Minibinder design against a Maricaulaceae SH3-like domain-containing protein

This site on an SH3-like domain-containing protein from Maricaulaceae mixes positively charged arginines and lysines with aromatic and aliphatic side chains on loops. A binder has to cover the nonpolar surfaces while leaving the neighbouring charges either paired or open to water. All structures and outcomes here are computed, and none has been tested by experiment.

Target sequence: MRKLFALILLLSGLLAPESASAQTCDTFSGLPVPRFVSLKFNETRGRAGPSFTHPVAWLYQRKGLPMEVVAETPDWRRVRDPEGEEVWMHRRTLTGRRSVWASEATRLLSRPDTDASLIADVEAGAVLWLERCRAGWCRLEADDRRGWARADAFWGVYPEETQPSPALEGEQASCYRSASEPDVLGADPDNSASAD

Starting binder, 88 residues: DIEDLKKFDDPDESEDDIVFLIAERFTYALQILLENIDKPGMKEKFRELGNFFIEYLEKHKEELESLGEDPDEVIKFIKENLKKVAKL

Here is the predicted structure of the unmutated complex.
Amino acid sequence: MRKLFALILLLSGLLAPESASAQTCDTFSGLPVPRFVSLKFNETRGRAGPSFTHPVAWLYQRKGLPMEVVAETPDWRRVRDPEGEEVWMHRRTLTGRRSVWASEATRLLSRPDTDASLIADVEAGAVLWLERCRAGWCRLEADDRRGWARADAFWGVYPEETQPSPALEGEQASCYRSASEPDVLGADPDNSASAD
Amino acid sequence: DIEDLKKFDDPDESEDDIVFLIAERFTYALQILLENIDKPGMKEKFRELGNFFIEYLEKHKEELESLGEDPDEVIKFIKENLKKVAKL
Repeated sequence: MRKLFALILLLSGLLAPESASAQTCDTFSGLPVPRFVSLKFNETRGRAGPSFTHPVAWLYQRKGLPMEVVAETPDWRRVRDPEGEEVWMHRRTLTGRRSVWASEATRLLSRPDTDASLIADVEAGAVLWLERCRAGWCRLEADDRRGWARADAFWGVYPEETQPSPALEGEQASCYRSASEPDVLGADPDNSASAD
Repeated sequence: DIEDLKKFDDPDESEDDIVFLIAERFTYALQILLENIDKPGMKEKFRELGNFFIEYLEKHKEELESLGEDPDEVIKFIKENLKKVAKL
């Protein structure tokens, strides 16, 4: 005699939906605009427009220099450098690896605390890799040295990264950043993203 | 760490990346030659490099198109400048 009652209870317990909550933005890359990126190669050419037929305006000779993507075409990015110059670069010359540029001289410390031990002095114009920020401090790396520095000494940090409390819901904020504010674009003190 | 730098340095470094980087460098070299076209020997260098780059673009056309480039547009641009330079 038939055993039809054992099959229904096993199916309801095994359907755990894999929540793929990967957010995509309505941009050619699917990434937020604006966003921070860095230079992938030791030499990168910034062009006056989004094709090979546009003249090179700047030659950048610094792998890892942070750049802010402010507009996109399918294969090109309009980027702003730390000194406020805007150029076009091909998407393949950029990487999502985060870095920062020291807008002033500062110190790399052993802890995110002004009383912490000095690890190194950081000169204005230095470029460091960004691991993460917390409560107005960023963990940075250069030349095999790691430490903490105040986030407000660097260009390439989002406003949410400089806040002392838990960040706002970054996914919604990351796609809707106000990149186009005309008066403060070059000195953007409070722009952040959910990078890493 | 040098090994970490090598790992991160170019995880996408492929034959496609090499083709793109060479093309990017050629476009800049041609721009520099045009900006200096009045100097001795620059017209001959522009013609030689321009013709070589056209052949390069034709050889790698499908690969460059898969990367989002328009090699025919670049070839047209080079040919127009070759004509202008020949009149100097």

The binder initially meets the site mainly through helix 2, which presents Asp17, Phe20, Glu24, Tyr28 and Gln31, among others. Helices 3 and 4 and the loop between them add further contacts. Each trial modifies the reference, meaning the best design so far, and is compared with it. Substitutions are always in the binder.

1. The predicted outcome of Asp16→Trp, Glu24→Asn, Gln31→Asn and Leu67→Ile for engagement of the target is a large loss. In the reference, binder Glu24 forms a salt bridge with target Arg45, and binder Gln31 hydrogen-bonds to the backbone of target Val56. Asparagine removes the charge at 24 and shortens the reach at 31. Either could matter, but the variant cannot be placed reliably on the target, and no substitution is isolated.

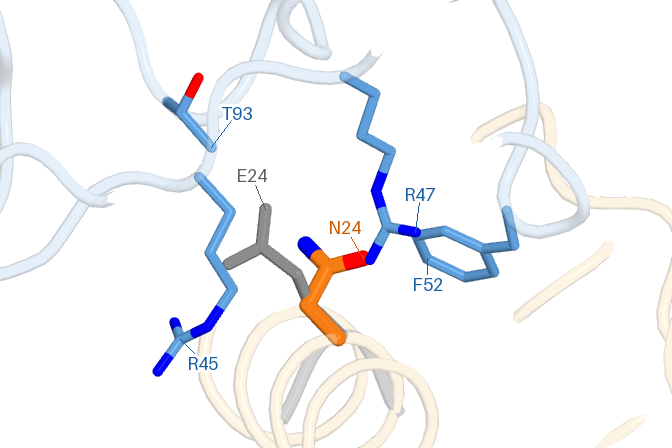
Glu24→Asn laid onto the reference pose, with the old side chain gray, the new one orange, and target Arg45, Arg47, Phe52 and Thr93 blue. Each close-up shows one of several predicted models, with close polar atoms joined by dashes; the text goes by what most predictions agree on, which may be fewer bonds.

2. Assuming the binder acquires Asp10→Leu, Asp16→Glu, Glu24→Thr and Glu69→Arg, the complex is expected to be far less stable. The acids that pair with target Lys40 and Arg45, binder Asp10 and Glu24, are gone, and a positive charge replaces the hydrogen-bond partner of target His90. No dependable arrangement emerges, plausibly because this face now complements the basic site poorly.

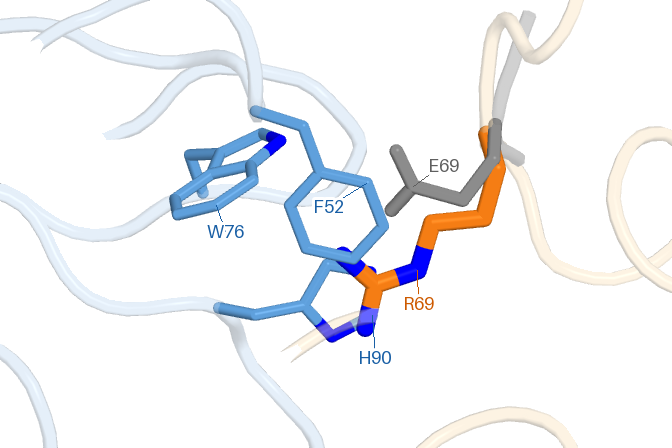
Glu69→Arg laid onto the reference pose, beside target Phe52, Trp76 and His90.

3. Were the binder to take on Asp17→Arg, Gln31→Arg, Leu67→Phe and Val74→Thr, the result would be a large loss of predicted binding. Binder Asp17 ordinarily pairs with target Lys40 and Arg92, so arginine there probably brings repulsion. Threonine also adds a hydroxyl where valine rests against target Phe52. The variant's placement is too uncertain to confirm either effect.

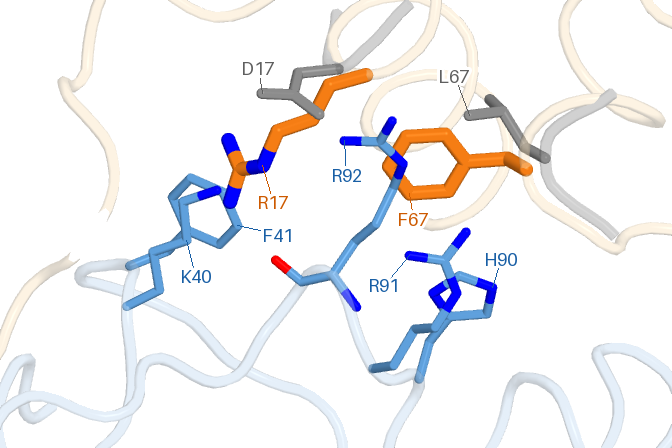
Leu67→Phe and Asp17→Arg laid onto the reference pose, near target Lys40, Phe41, His90, Arg91 and Arg92.

4. With Phe20→Lys, Ala23→Val, Glu24→Gln and Arg25→Glu on the binder, computed binding is far down against the reference. Binder Phe20 lies against target Phe52, His90 and Thr93, a surface that charged, flexible lysine is unlikely to cover as well, and glutamine at 24 cannot form a salt bridge. Reversing the charge at 25 might ease repulsion from target Arg45, but any benefit is hidden in a variant with no well-defined complex.

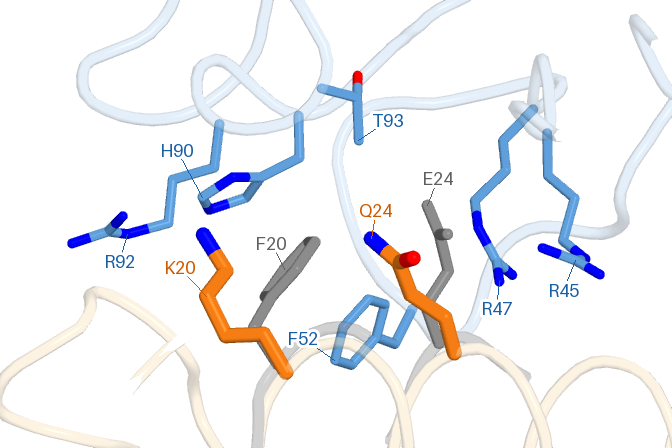
Glu24→Gln and Phe20→Lys laid onto the reference pose, among target Arg45, Arg47, Phe52, His90, Arg92 and Thr93.

5. Put simply, Asp12→Lys is predicted to leave the binder sticking about as tightly as before. Neither side chain at this loop position keeps a lasting contact with the target. The binder shifts, its Glu24 gaining a backbone hydrogen bond with target Arg47 while its Val74 leaves target Phe52. The substitution is not kept.

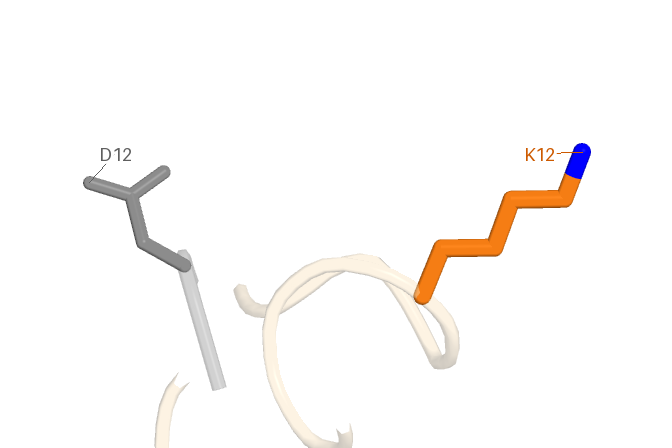
Asp12→Lys with the old binder laid onto the new pose and no target residue near enough to draw.

6. For Tyr28→Gln, the modelled outcome is a loss of engagement. The tyrosine lies against target Arg45 and Val56, and with glutamine the binder's position becomes uncertain. Because this substitution stands alone, the loss belongs to position 28. A broad ring probably covers the arginine and valine in a way that a smaller, flexible amide cannot.

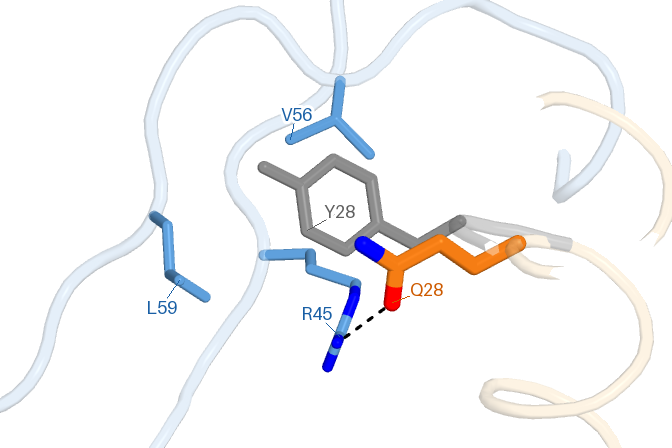
Tyr28→Gln beside target Arg45, Val56 and Leu59.

7. If the binder acquires Asp16→Met, Glu24→Phe, Gln31→Phe and Leu67→Arg, the computed complex is much less stable. Phenylalanine can reproduce neither the salt bridge to target Arg45 nor the side-chain hydrogen bond to the backbone of target Val56. Arginine at 67 would also face a like charge in target Arg92. These are possible contributors only, since no convincing bound geometry appears.

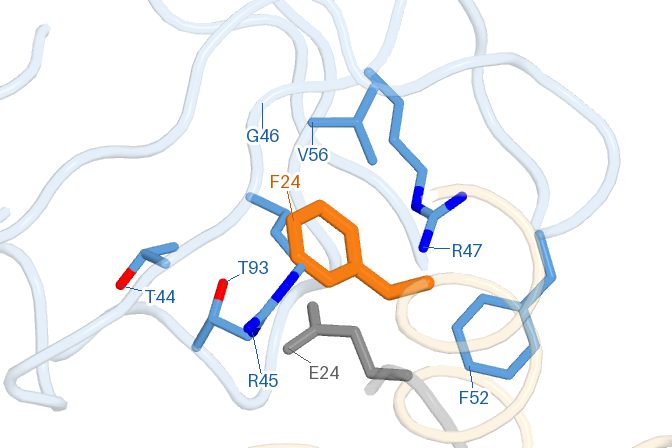
Glu24→Phe laid onto the reference pose, with target residues including Arg45, Arg47, Phe52 and Val56.

8. Taking on Asp9→Tyr, Asp12→Glu, Phe20→Ala and Phe77→Tyr would bring a severe loss of predicted binding. In the reference, binder Asp9 only grazes the target, Asp12 has no persistent partner, and Phe77 rests on target Thr53. Removing the ring at 20 from target Phe52, His90 and Thr93 seems the likeliest reason the variant finds no clear placement, though the other substitutions may contribute.

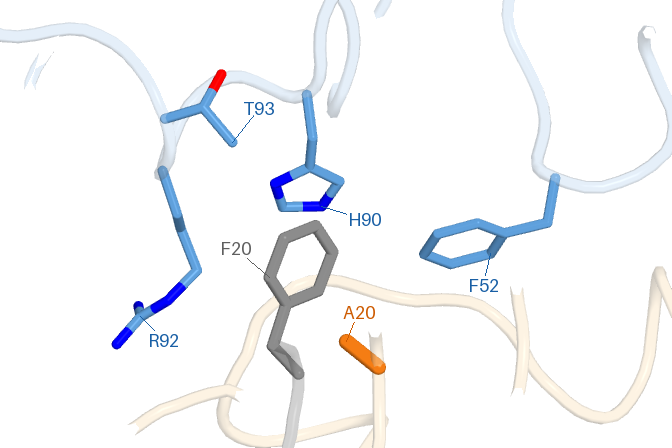
Phe20→Ala beside target Phe52, His90, Arg92 and Thr93.

9. Phe8→Gln, Phe20→Val, Leu21→Lys and Glu69→Ala on the binder send modelled binding far below the reference. Valine offers less surface than the ring at 20, lysine brings charge to the contact with target Phe41, and alanine at 69 probably falls short of target Phe52. The binding mode is unresolved, consistent with several nonpolar contacts weakening together.

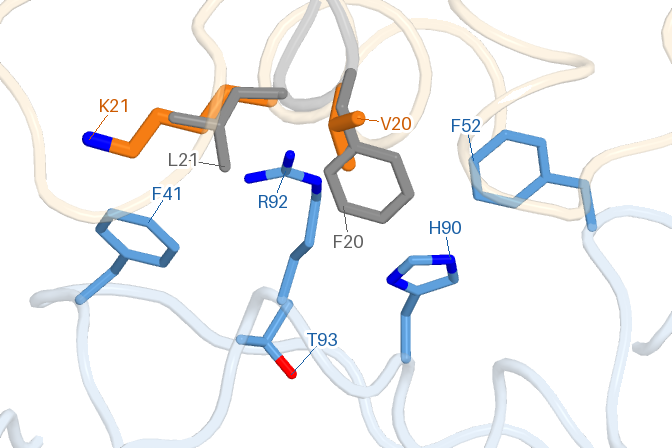
Phe20→Val and Leu21→Lys laid onto the reference pose, near target Phe41, Phe52, His90, Arg92 and Thr93.

10. In short, Asp1→Gln, Phe20→Ala, Glu24→Lys and Thr27→Ile are expected to make the binder stick far less tightly. Besides losing the ring at 20, it presents a positive charge to target Arg45 and gives up the threonine that hydrogen-bonds to target Arg47. No trustworthy complex results, and the separate costs cannot be untangled.

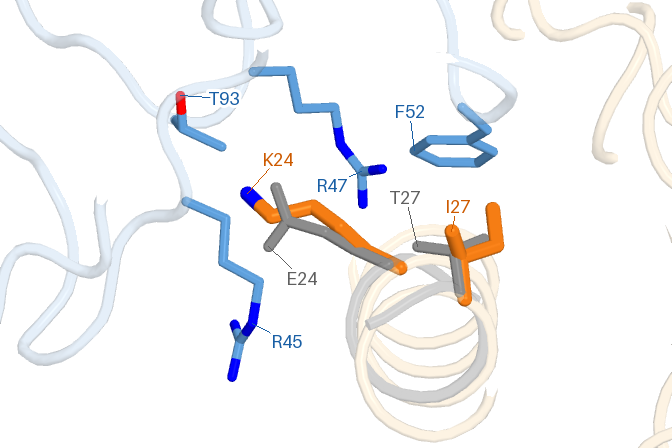
Glu24→Lys and Thr27→Ile laid onto the reference pose, beside target Arg45, Arg47, Phe52 and Thr93.

11. The computed outcome of Asp9→Glu, Phe20→Leu, Gln31→Arg and Leu67→Pro is a large loss of engagement. Leucine keeps position 20 nonpolar but lacks a flat face, and arginine adds bulk and charge beside target Pro55 and Val56. Proline may distort binder helix 3 where it meets target Arg92. With the complex poorly defined and the substitutions combined, leucine's own effect remains unknown.

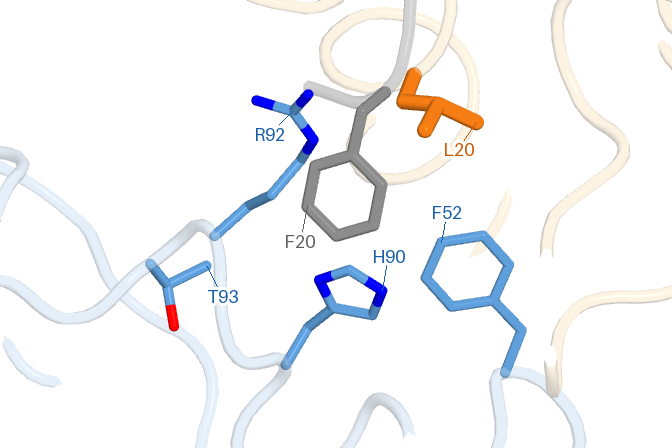
Phe20→Leu laid onto the reference pose, against target Phe52, His90, Arg92 and Thr93.

12. Assuming the binder acquires Glu69→Met, the complex is predicted to be far more stable. Glutamate touches target Phe52 and hydrogen-bonds to target His90, whereas methionine keeps only the Phe52 contact. A long, uncharged side chain probably suits that ring better, covering it without the cost of stripping water from a carboxylate. As the binder shifts, its Asp17 gains contact with target Phe41, its Phe20 reaches target Arg92, and its Ala23 leaves target Phe52. Binder Gln31 releases the backbone of target Val56 and replaces binder Thr27 in hydrogen bonding to target Arg47. This design becomes the reference.

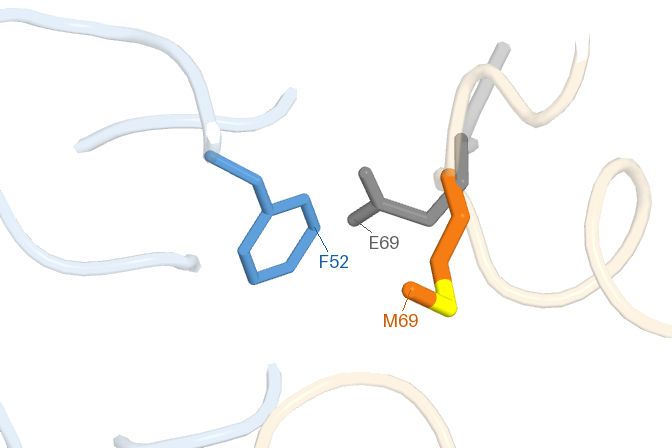
Glu69→Met beside target Phe52, with the old binder laid onto the new pose.

13. Were the binder to add Ile18→Lys, Glu24→Asp, Glu63→Lys and Val74→Ile, the result would be an improvement in predicted binding. Aspartate preserves what glutamate does in the reference, pairing with target Arg45 and Arg47 and lying against target Arg45 and Phe52. Isoleucine at 74 settles onto that phenylalanine, which valine now only brushes, while neither new lysine holds a contact with the target. Another shift restores the hydrogen bonds from binder Thr27 to target Arg47 and from binder Gln31 to the backbone of target Val56. Fuller packing and a shorter acid may both help, but neither is isolated. All four substitutions carry forward.

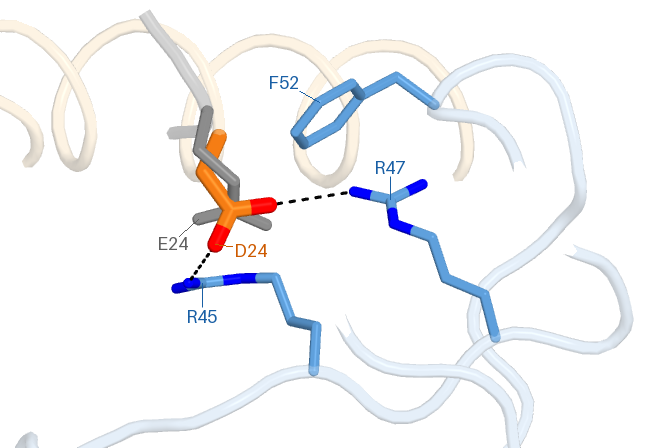
Glu24→Asp with target Arg45, Arg47 and Phe52.

14. With Ile32→Leu on the binder, computed binding is essentially flat against the reference. Neither isomer engages the target consistently. Neighbouring binder Gln31 trades its contact with target Pro55 and its bond to Val56 for hydrogen bonds to target Arg47 and the backbones of Phe52 and His54, while binder Thr27 loses its bond to that arginine. The two networks appear comparable, and the reference stays.

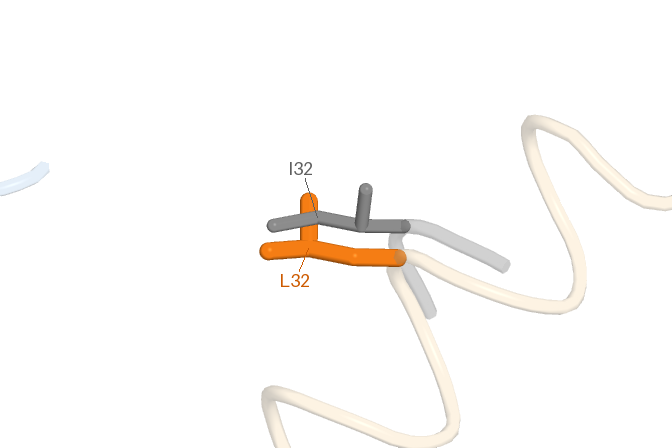
Ile32→Leu, with no target residue close enough to show.

15. Put simply, Asp16→Gln, Phe20→Arg, Asp24→Thr and Leu67→Phe make the modelled binder stick much less tightly. Threonine cannot balance the charges of target Arg45 and Arg47, and arginine at 20 puts a cation where the ring meets target Phe52, His90, Arg92 and Thr93. Both are plausible causes, although the variant has no reliable bound structure to inspect.

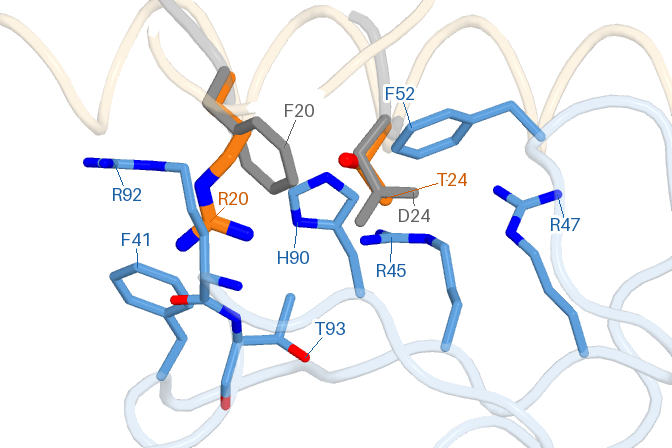
Phe20→Arg and Asp24→Thr laid onto the reference pose, with target residues including Arg45, Arg47, Phe52, His90 and Arg92.

16. The predicted outcome of Glu62→Lys for engagement is no appreciable change. This helix 3 position makes no sustained contact with the target in either form, which probably explains why it tolerates a charge reversal. The reference keeps glutamate.

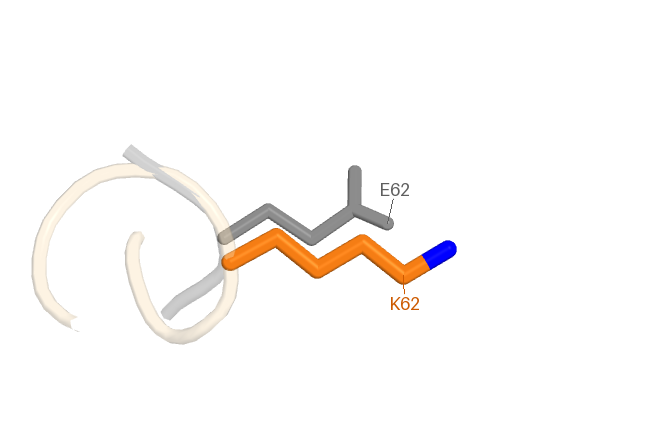
Glu62→Lys, with no target residue within drawing range.

17. Should the binder acquire Ser66→Glu, the complex is expected to be about as stable as before. Serine and glutamate alike only skim target Arg91 from binder helix 3, and no salt bridge forms. Merely placing an acid near an arginine seems insufficient, and the substitution is dropped.

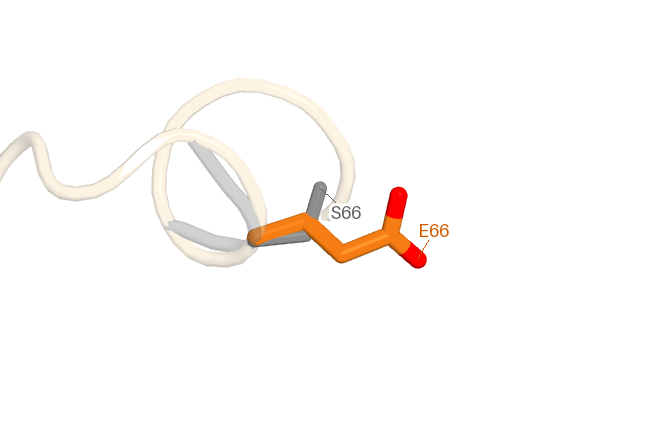
Ser66→Glu, with no target residue near enough to include.

The best design is that of trial 13, with predicted binding far better than the start. It carries Ile18→Lys, Glu24→Asp, Glu63→Lys, Glu69→Met and Val74→Ile.

Final binder: DIEDLKKFDDPDESEDDKVFLIADRFTYALQILLENIDKPGMKEKFRELGNFFIEYLEKHKEKLESLGMDPDEIIKFIKENLKKVAKL

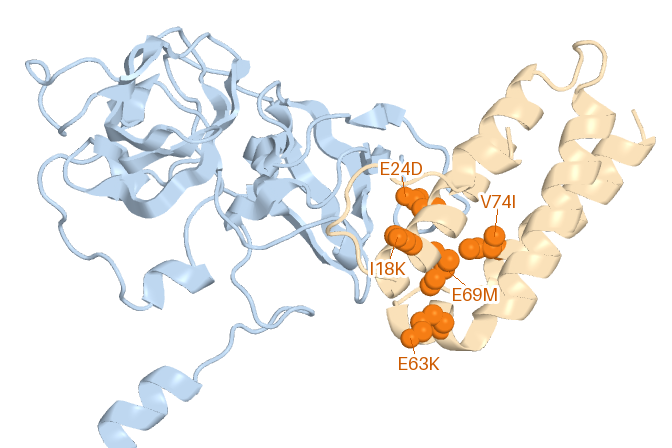
The whole final complex, with the target pale blue, the binder pale orange and side chains that differ from the start as orange spheres.

The predictions favor a binder that surrounds target Phe52 with nonpolar side chains and meets the nearby basic residues with acids. Binder Phe20, Met69 and Ile74 supply the nonpolar cover. The clearest evidence, from single substitutions, supports methionine over glutamate at 69 and tyrosine over glutamine at 28, against target Arg45 and Val56. Support for an aromatic ring at 20 and isoleucine at 74 comes only from combined substitutions.

The favored designs also keep an acid at 24 for target Arg45 and Arg47, and another at 17 for target Lys40 and Arg92. Around these, binder Leu21, Leu67 and Phe77 rest on target Phe41, Arg92 and Thr53 respectively, while binder Thr27 and Gln31 provide adaptable hydrogen bonds. The predictions argue against combinations that remove the ring at 20, neutralize the acid at 24 or aim new positive charges at the target's arginines. Charge reversals away from the contact surface, as at binder positions 12 and 62, make little computed difference.